Engineer: The target is a nucleotidyltransferase from Cyanobacteriota: MSSRTWKLRVRDILIAIESIRQRTSGLTYEAFSKNETLVDSILYKYVVIGEAARQIPEEIQKLAPDVPWRLMNDIRNVIAHEYFQVRLDIVWQGIHEELPLLVEPLQHLLESEAED

The starting design is a 63-residue minibinder: RSELLEEFEEDFQEYLRESEEELRELAEEIGDPDSPEVRRVRSVRRSFARFFRALLDYLLENQ

How does it sit?

Analyst: The structures and binding effects are all computed, not measured, and may be mistaken. Two binder helices meet the target. Helix 1 runs along target R70, L71, N77, V78, H81 and E82. Helix 2 lays F48, F51, F52 and L55 across a largely hydrophobic target surface that includes P68, I75, I90 and L102.

Engineer: Round 1 is Y15R/V41L. What happens?

Analyst: Binder Y15, in helix 1, rests on target R70 and L71, and binder V41, in helix 2, on target P65 and D66. Predicted affinity falls sharply, so the starting design remains the reference. L41 keeps the valine's contacts. R15 forms a salt bridge with target D74 but lies against target R70, which loses its bridge to binder E14. Repulsion between the arginines is plausible, though the two substitutions are not separated.

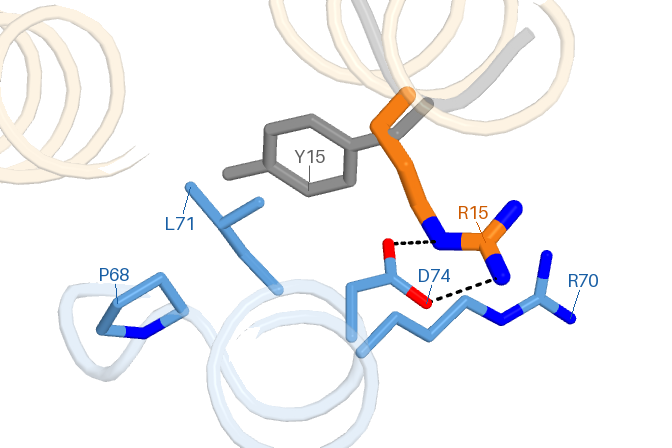
Y15R near target P68, R70, L71 and D74, with the old side chain gray, the new one orange and target residues blue. Dashes in these pictures mark polar contacts in a single prediction; the discussion ignores those that don't recur across predictions.

Engineer: Round 2 is Y15F, removing the hydroxyl from the tyrosine on target R70 and L71.

Analyst: Predicted affinity is lower. F15 touches target P68 and L71 but not R70, and binder L4, L5 and F8 change their contacts. The hydroxyl may help seat helix 1 beside that arginine.

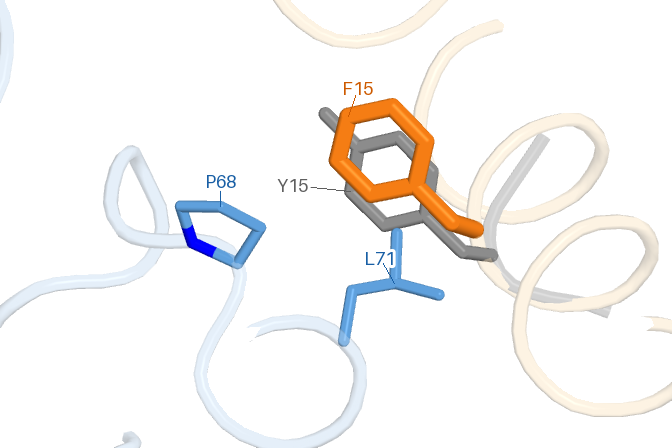
Y15F by target P68 and L71, with the old binder overlaid on the new pose.

Engineer: What about R45H in round 3?

Analyst: Binder R45, in helix 2, hydrogen-bonds to the backbone of target P65. Predicted affinity rises, and R45H enters the reference. Histidine keeps that bond and also lies against target D66 and P68. A compact ring probably fits this loop more snugly than a long, flexible arginine.

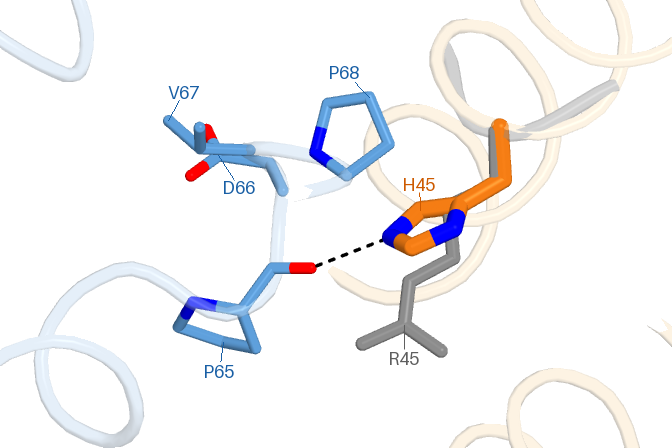
R45H beside target P65, D66, V67 and P68.

Engineer: Round 4 puts Y15F on this reference.

Analyst: Here the tyrosine touches target P68, R70 and L71. With phenylalanine, predicted affinity is much lower. The R70 contact goes again, the binder shifts, and its F8 trades target N77 and H81 for L71 and D74. This supports a positioning role for the hydroxyl.

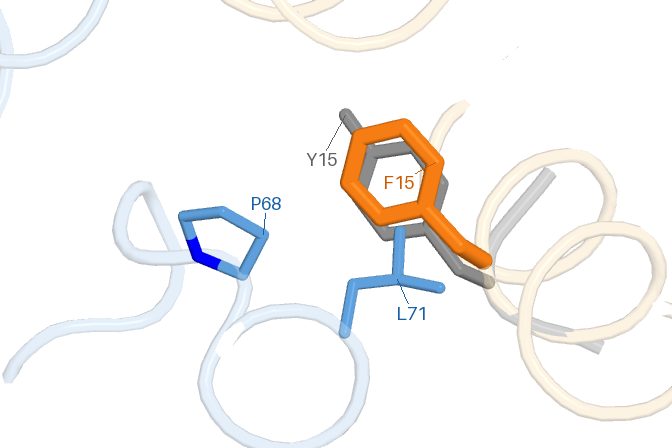
Y15F near target P68 and L71, with the old binder superimposed on the new pose.

Engineer: How does F48W fare in round 5?

Analyst: Binder F48, in helix 2, sits among target P68, I75, E98, L101 and L102. Predicted affinity is about the same, so the reference keeps phenylalanine. Tryptophan reaches target L71, M72 and L99 and hydrogen-bonds to the E98 backbone, but leaves I75 and L101. The gains and losses may cancel.

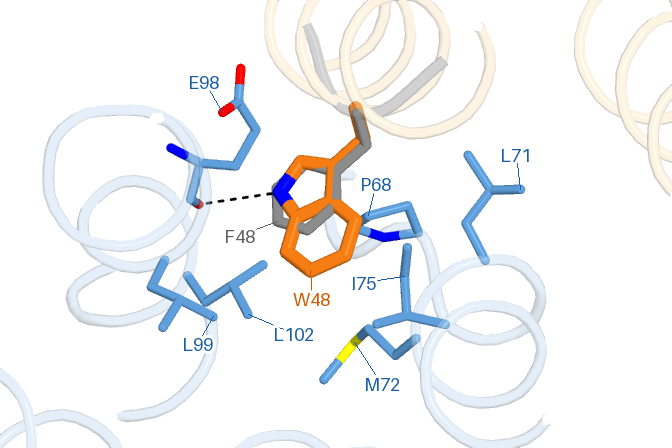
F48W among target P68, L71, M72, I75, E98, L99 and L102.

Engineer: Round 6 is E14K/L56E.

Analyst: Binder E14, in helix 1, lies against target R70 in a salt bridge, while binder L56, in helix 2, has no stable target contact. Predicted affinity falls steeply. Neither new residue holds on to the target, though binder L55 gains target I75. Losing the bridge is a likely cost, but a charge at position 56 could also disturb the binder's own packing.

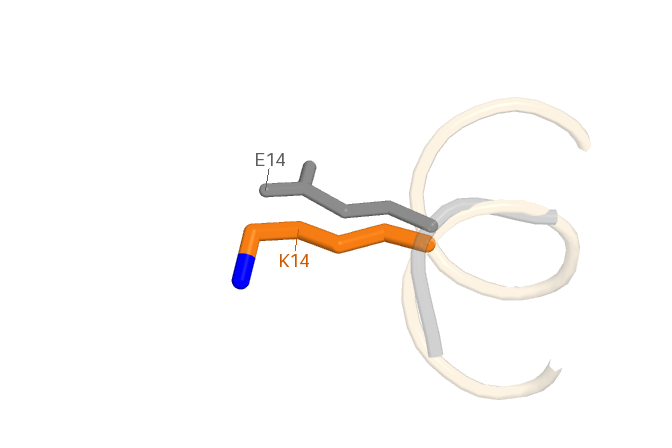
E14K, with the old binder overlaid on the new pose and no target residue near enough to draw.

Engineer: And R40S in round 7?

Analyst: Binder R40, in helix 2, pairs with target D66 and hydrogen-bonds to the backbone of target L101. Predicted affinity falls. Serine makes no lasting target contact, the pose moves, and helix 1 contacts rearrange. In this reference, the arginine's reach seems to help hold the binder in place.

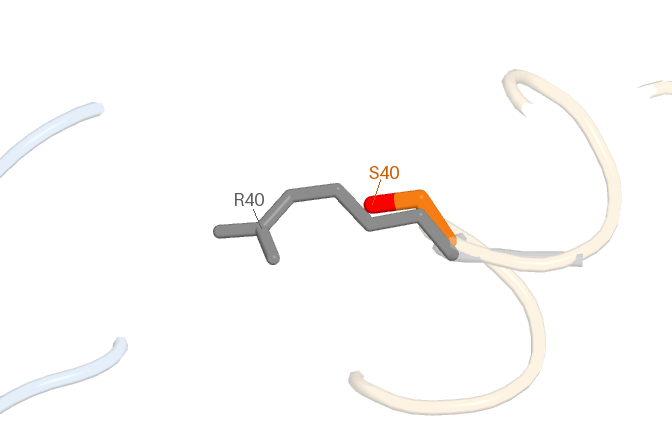
R40S, with the old binder superimposed on the new pose and no target residue within drawing range.

Engineer: Round 8 reverses a helix 1 charge with D11R.

Analyst: Binder D11 sits near target D74, another acid. Predicted affinity hardly moves, and D11 stays. R11 bridges to target D74 and makes a backbone hydrogen bond with target R70, but brings its positive charge near that arginine, which loses contact with binder Y15. One repulsion may simply replace another.

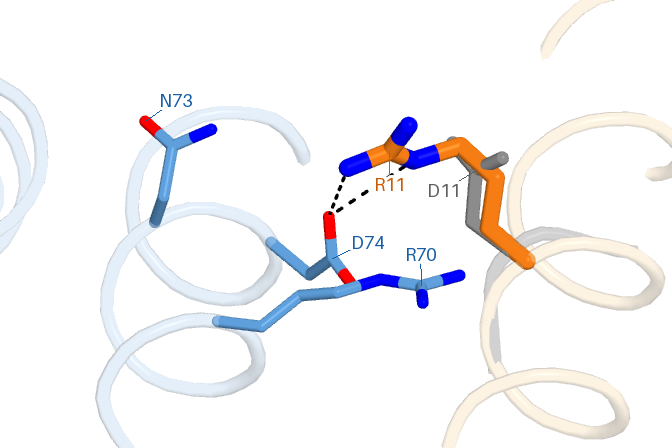
D11R near target R70, N73 and D74.

Engineer: What does A54R/Y58A do in round 9?

Analyst: In helix 2, binder A54 touches target I90, and binder Y58 touches target R87. Predicted affinity is higher, and both substitutions join R45H in the reference. R54 keeps target I90, forms a salt bridge with D89, and both packs against and hydrogen-bonds to Q93, despite the like charge of R87 nearby. A58 still touches target R87, which now pairs with binder E61, while binder F51 loses target Y46. The new polar links probably help, but neither substitution can be credited alone.

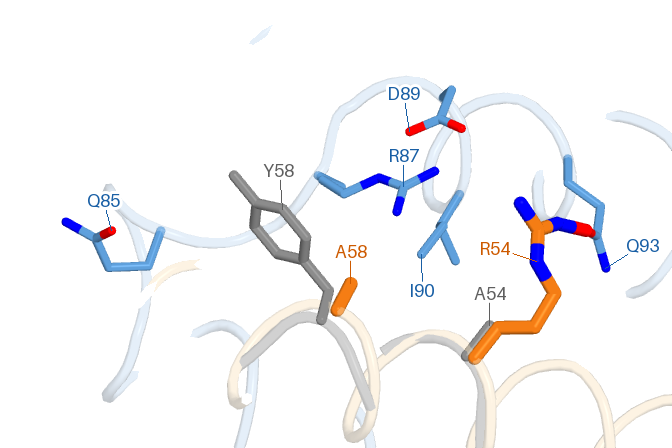
A54R/Y58A with target Q85, R87, D89, I90 and Q93.

Engineer: Round 10 is R40S/V44I.

Analyst: Binder R40 still links to target D66 and L101, and binder V44, a helical turn away, touches that same leucine. Predicted affinity stays level, and the reference stands. S40 only grazes target D66, while I44 contacts both D66 and L101. Isoleucine may compensate, or this reference may depend less on the arginine.

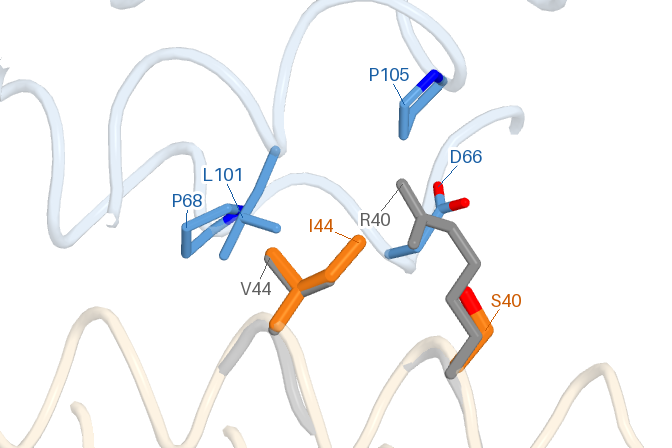
R40S/V44I near target D66, P68, L101 and P105.

Engineer: Round 11 returns to F48W, replacing the ring on target P68, I75, E98, L101 and L102.

Analyst: Predicted affinity is essentially unchanged. Tryptophan again exchanges target I75 and L101 for L71, M72, L99 and a bond to the E98 backbone. Binder D11 gains a bridge to target R70, while binder E61 loses its bridge to target R87. It looks like another even trade, and F48 stays.

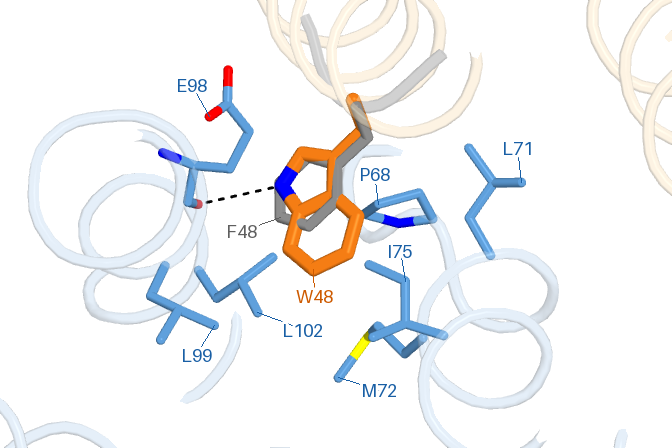
F48W with target P68, L71, M72, I75, E98, L99 and L102.

Engineer: What about L4H/E37L in round 12?

Analyst: Binder L4, early in helix 1, leans on target H81; binder E37, in helix 2, has no consistent target partner. Predicted affinity holds steady, and neither substitution is kept. H4 still meets target H81 and L37 stays off the interface, which may explain the tolerance, although binder H45 loses target D66.

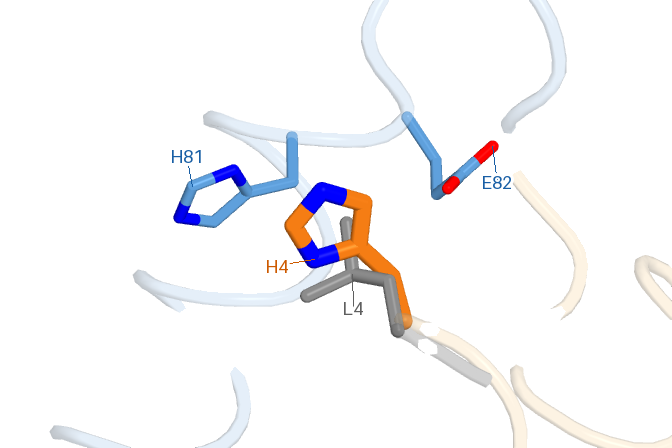
L4H beside target H81 and E82.

Engineer: Round 13 is V44E, at the valine touching target L101.

Analyst: Predicted affinity is lower. Glutamate keeps that contact but brings negative charge close to target D66. The binder shifts, and target R70 loses both its bridge to binder E14 and its packing with binder Y15. Repulsion between the acids is the likely trigger.

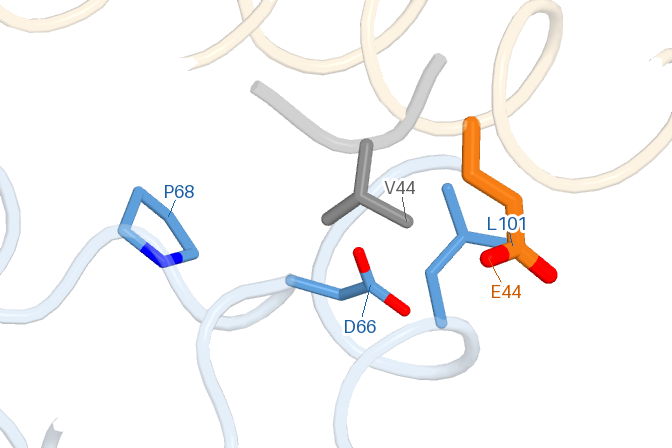
V44E near target D66, P68 and L101.

Engineer: Round 14 is V44I, at that same contact with target L101.

Analyst: There is no clear change in predicted affinity, so valine stays. Isoleucine keeps target L101 and also reaches D66. An uncharged side chain seems acceptable beside that acid, but the extra bulk brings no evident benefit.

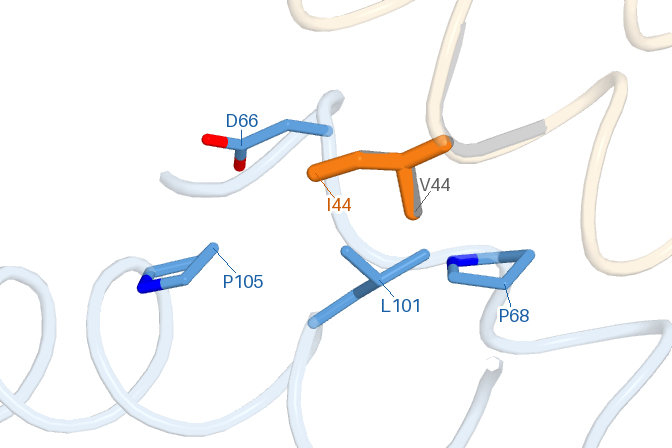
V44I with target D66, P68, L101 and P105.

Engineer: How does Y15W/L55I do in round 15?

Analyst: Binder Y15 contacts target P68, R70 and L71, and binder L55, in helix 2, contacts target V78 and I90. Predicted affinity falls. W15 loses target R70, I55 swaps target V78 for I75, and binder V41 leaves target P65 and D66. Tryptophan may share phenylalanine's difficulty in engaging the arginine, though L55I could contribute too.

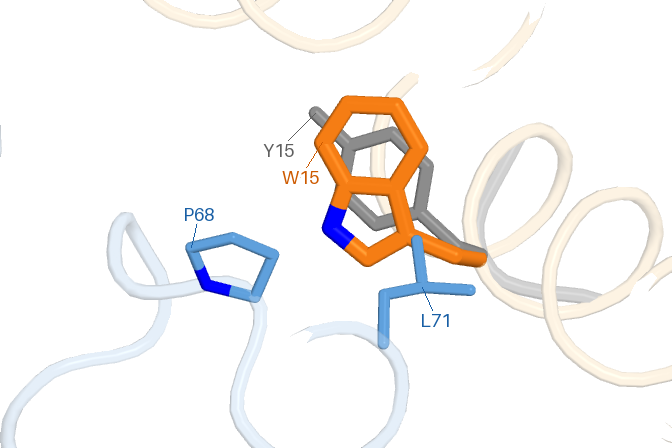
Y15W by target P68 and L71, with the old binder overlaid on the new pose.

Engineer: Round 16 is L4H/R40S, changing the leucine on target H81 and the arginine linked to target D66 and L101.

Analyst: Predicted affinity is about the same, and the reference is unchanged. H4 keeps target H81, while S40 only brushes target D66. Serine is thus tolerated without V44I. Perhaps the links gained with A54R/Y58A make binder R40 less necessary, but R40S is not tested alone on this reference.

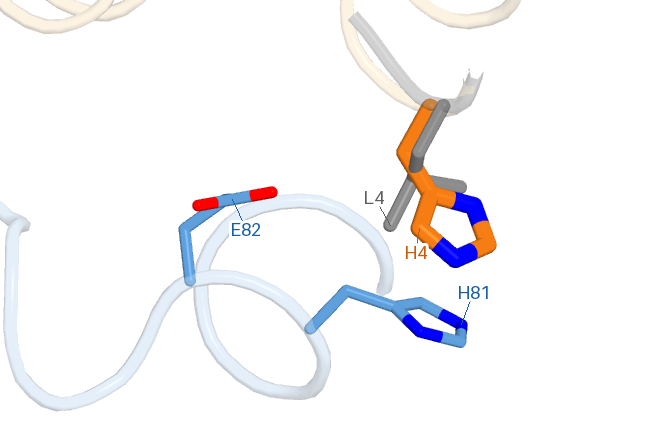
L4H near target H81 and E82.

Engineer: Round 17 takes L4H by itself, at the contact with target H81.

Analyst: Predicted affinity stays level, so leucine remains. Histidine preserves the contact, suggesting that either side chain can supply it. Elsewhere, binder S2 gains a hydrogen bond to target E82, and binder E61 loses its bridge to target R87.

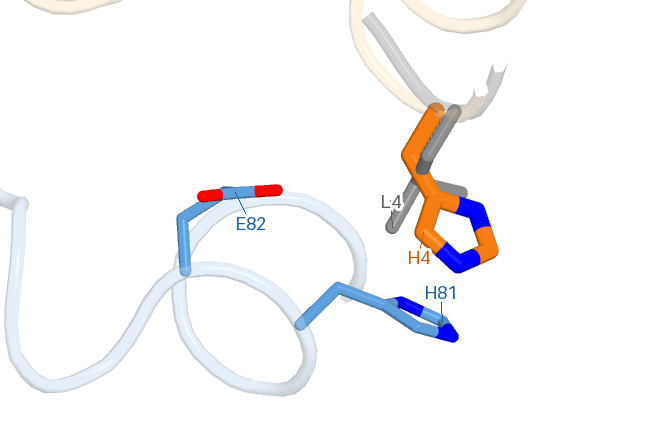
L4H with target H81 and E82.

Engineer: And L4H/F48W in round 18?

Analyst: Binder L4 rests on target H81, and binder F48 on target P68, I75, E98, L101 and L102. Predicted affinity barely changes, and the pair is not kept. H4 holds the leucine's contact. W48 makes its earlier gains and this time retains target I75, though not L101, while binder Y15 loses target P68. The contacts do not explain why broader packing brings no gain.

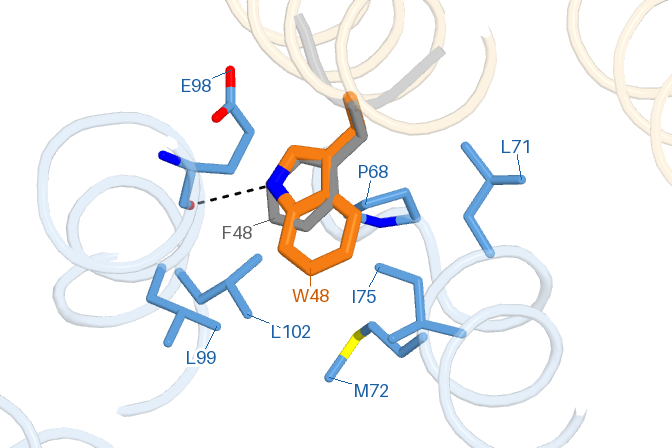
F48W amid target P68, L71, M72, I75, E98, L99 and L102.

Engineer: Round 19 is L5F/A49E.

Analyst: Binder L5, in helix 1, lies against target E82, and binder A49, in helix 2, just grazes target L71. Predicted affinity is lower. F5 has no stable target contact, and E49 still only skims target L71. The cost could come from lost packing, from a charge beside a hydrophobic residue, or both.

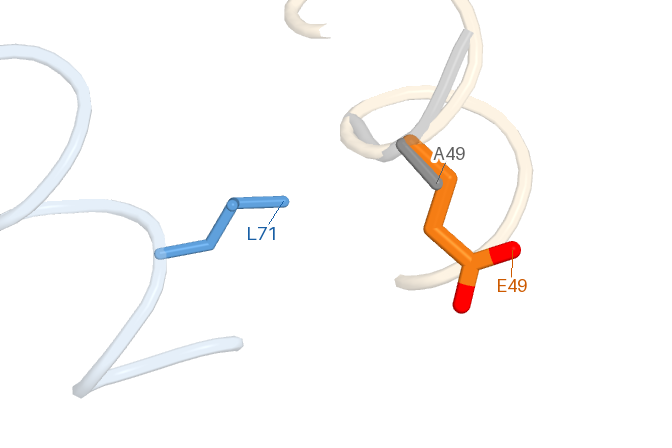
A49E near target L71.

Engineer: Which design comes out best?

Analyst: The one carrying R45H/A54R/Y58A, with higher predicted affinity than the start and a confidently modelled interface: RSELLEEFEEDFQEYLRESEEELRELAEEIGDPDSPEVRRVRSVHRSFARFFRRLLDALLENQ

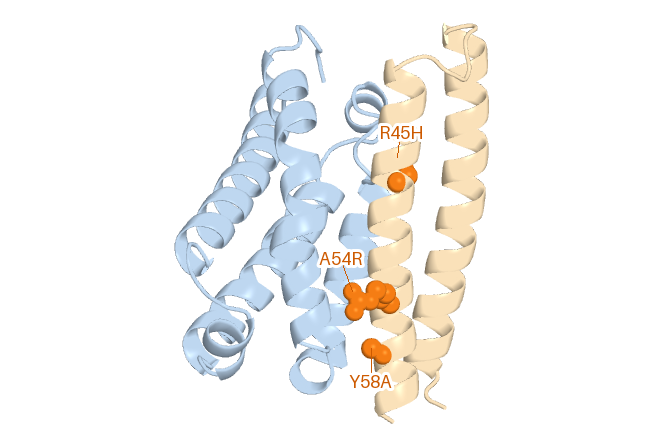
The whole final complex, with the target pale blue, the binder pale orange and the R45H/A54R/Y58A side chains as orange spheres.

Engineer: So what does this target want from a binder?

Analyst: The predictions favor a hydrophobic center bordered by matched polar groups. Binder F48, F51, F52 and L55 cover the surface around target I75, although F51 and F52 are never varied. Tryptophan at 48 is tolerated without gain, as is histidine at 4.

On helix 1, they favor tyrosine at 15 and acids facing target R70. Every variant replacing binder Y15 has lower predicted affinity, with Y15F the cleanest evidence. The case for binder E14 rests on a paired substitution, and for E18 on contacts alone.

By the target loop from P65 to P68, they favor histidine at binder position 45 and valine or isoleucine at 44. Binder R40 helps before A54R/Y58A arrives but appears dispensable afterward. That pair is favored as a unit, with the arginine reaching target D89 and Q93.

They disfavor an acid at binder position 44, beside target D66, and the pair L5F/A49E. Positive charge at binder position 14 or 15, near target R70, also looks worth avoiding, though both cases involve a second substitution.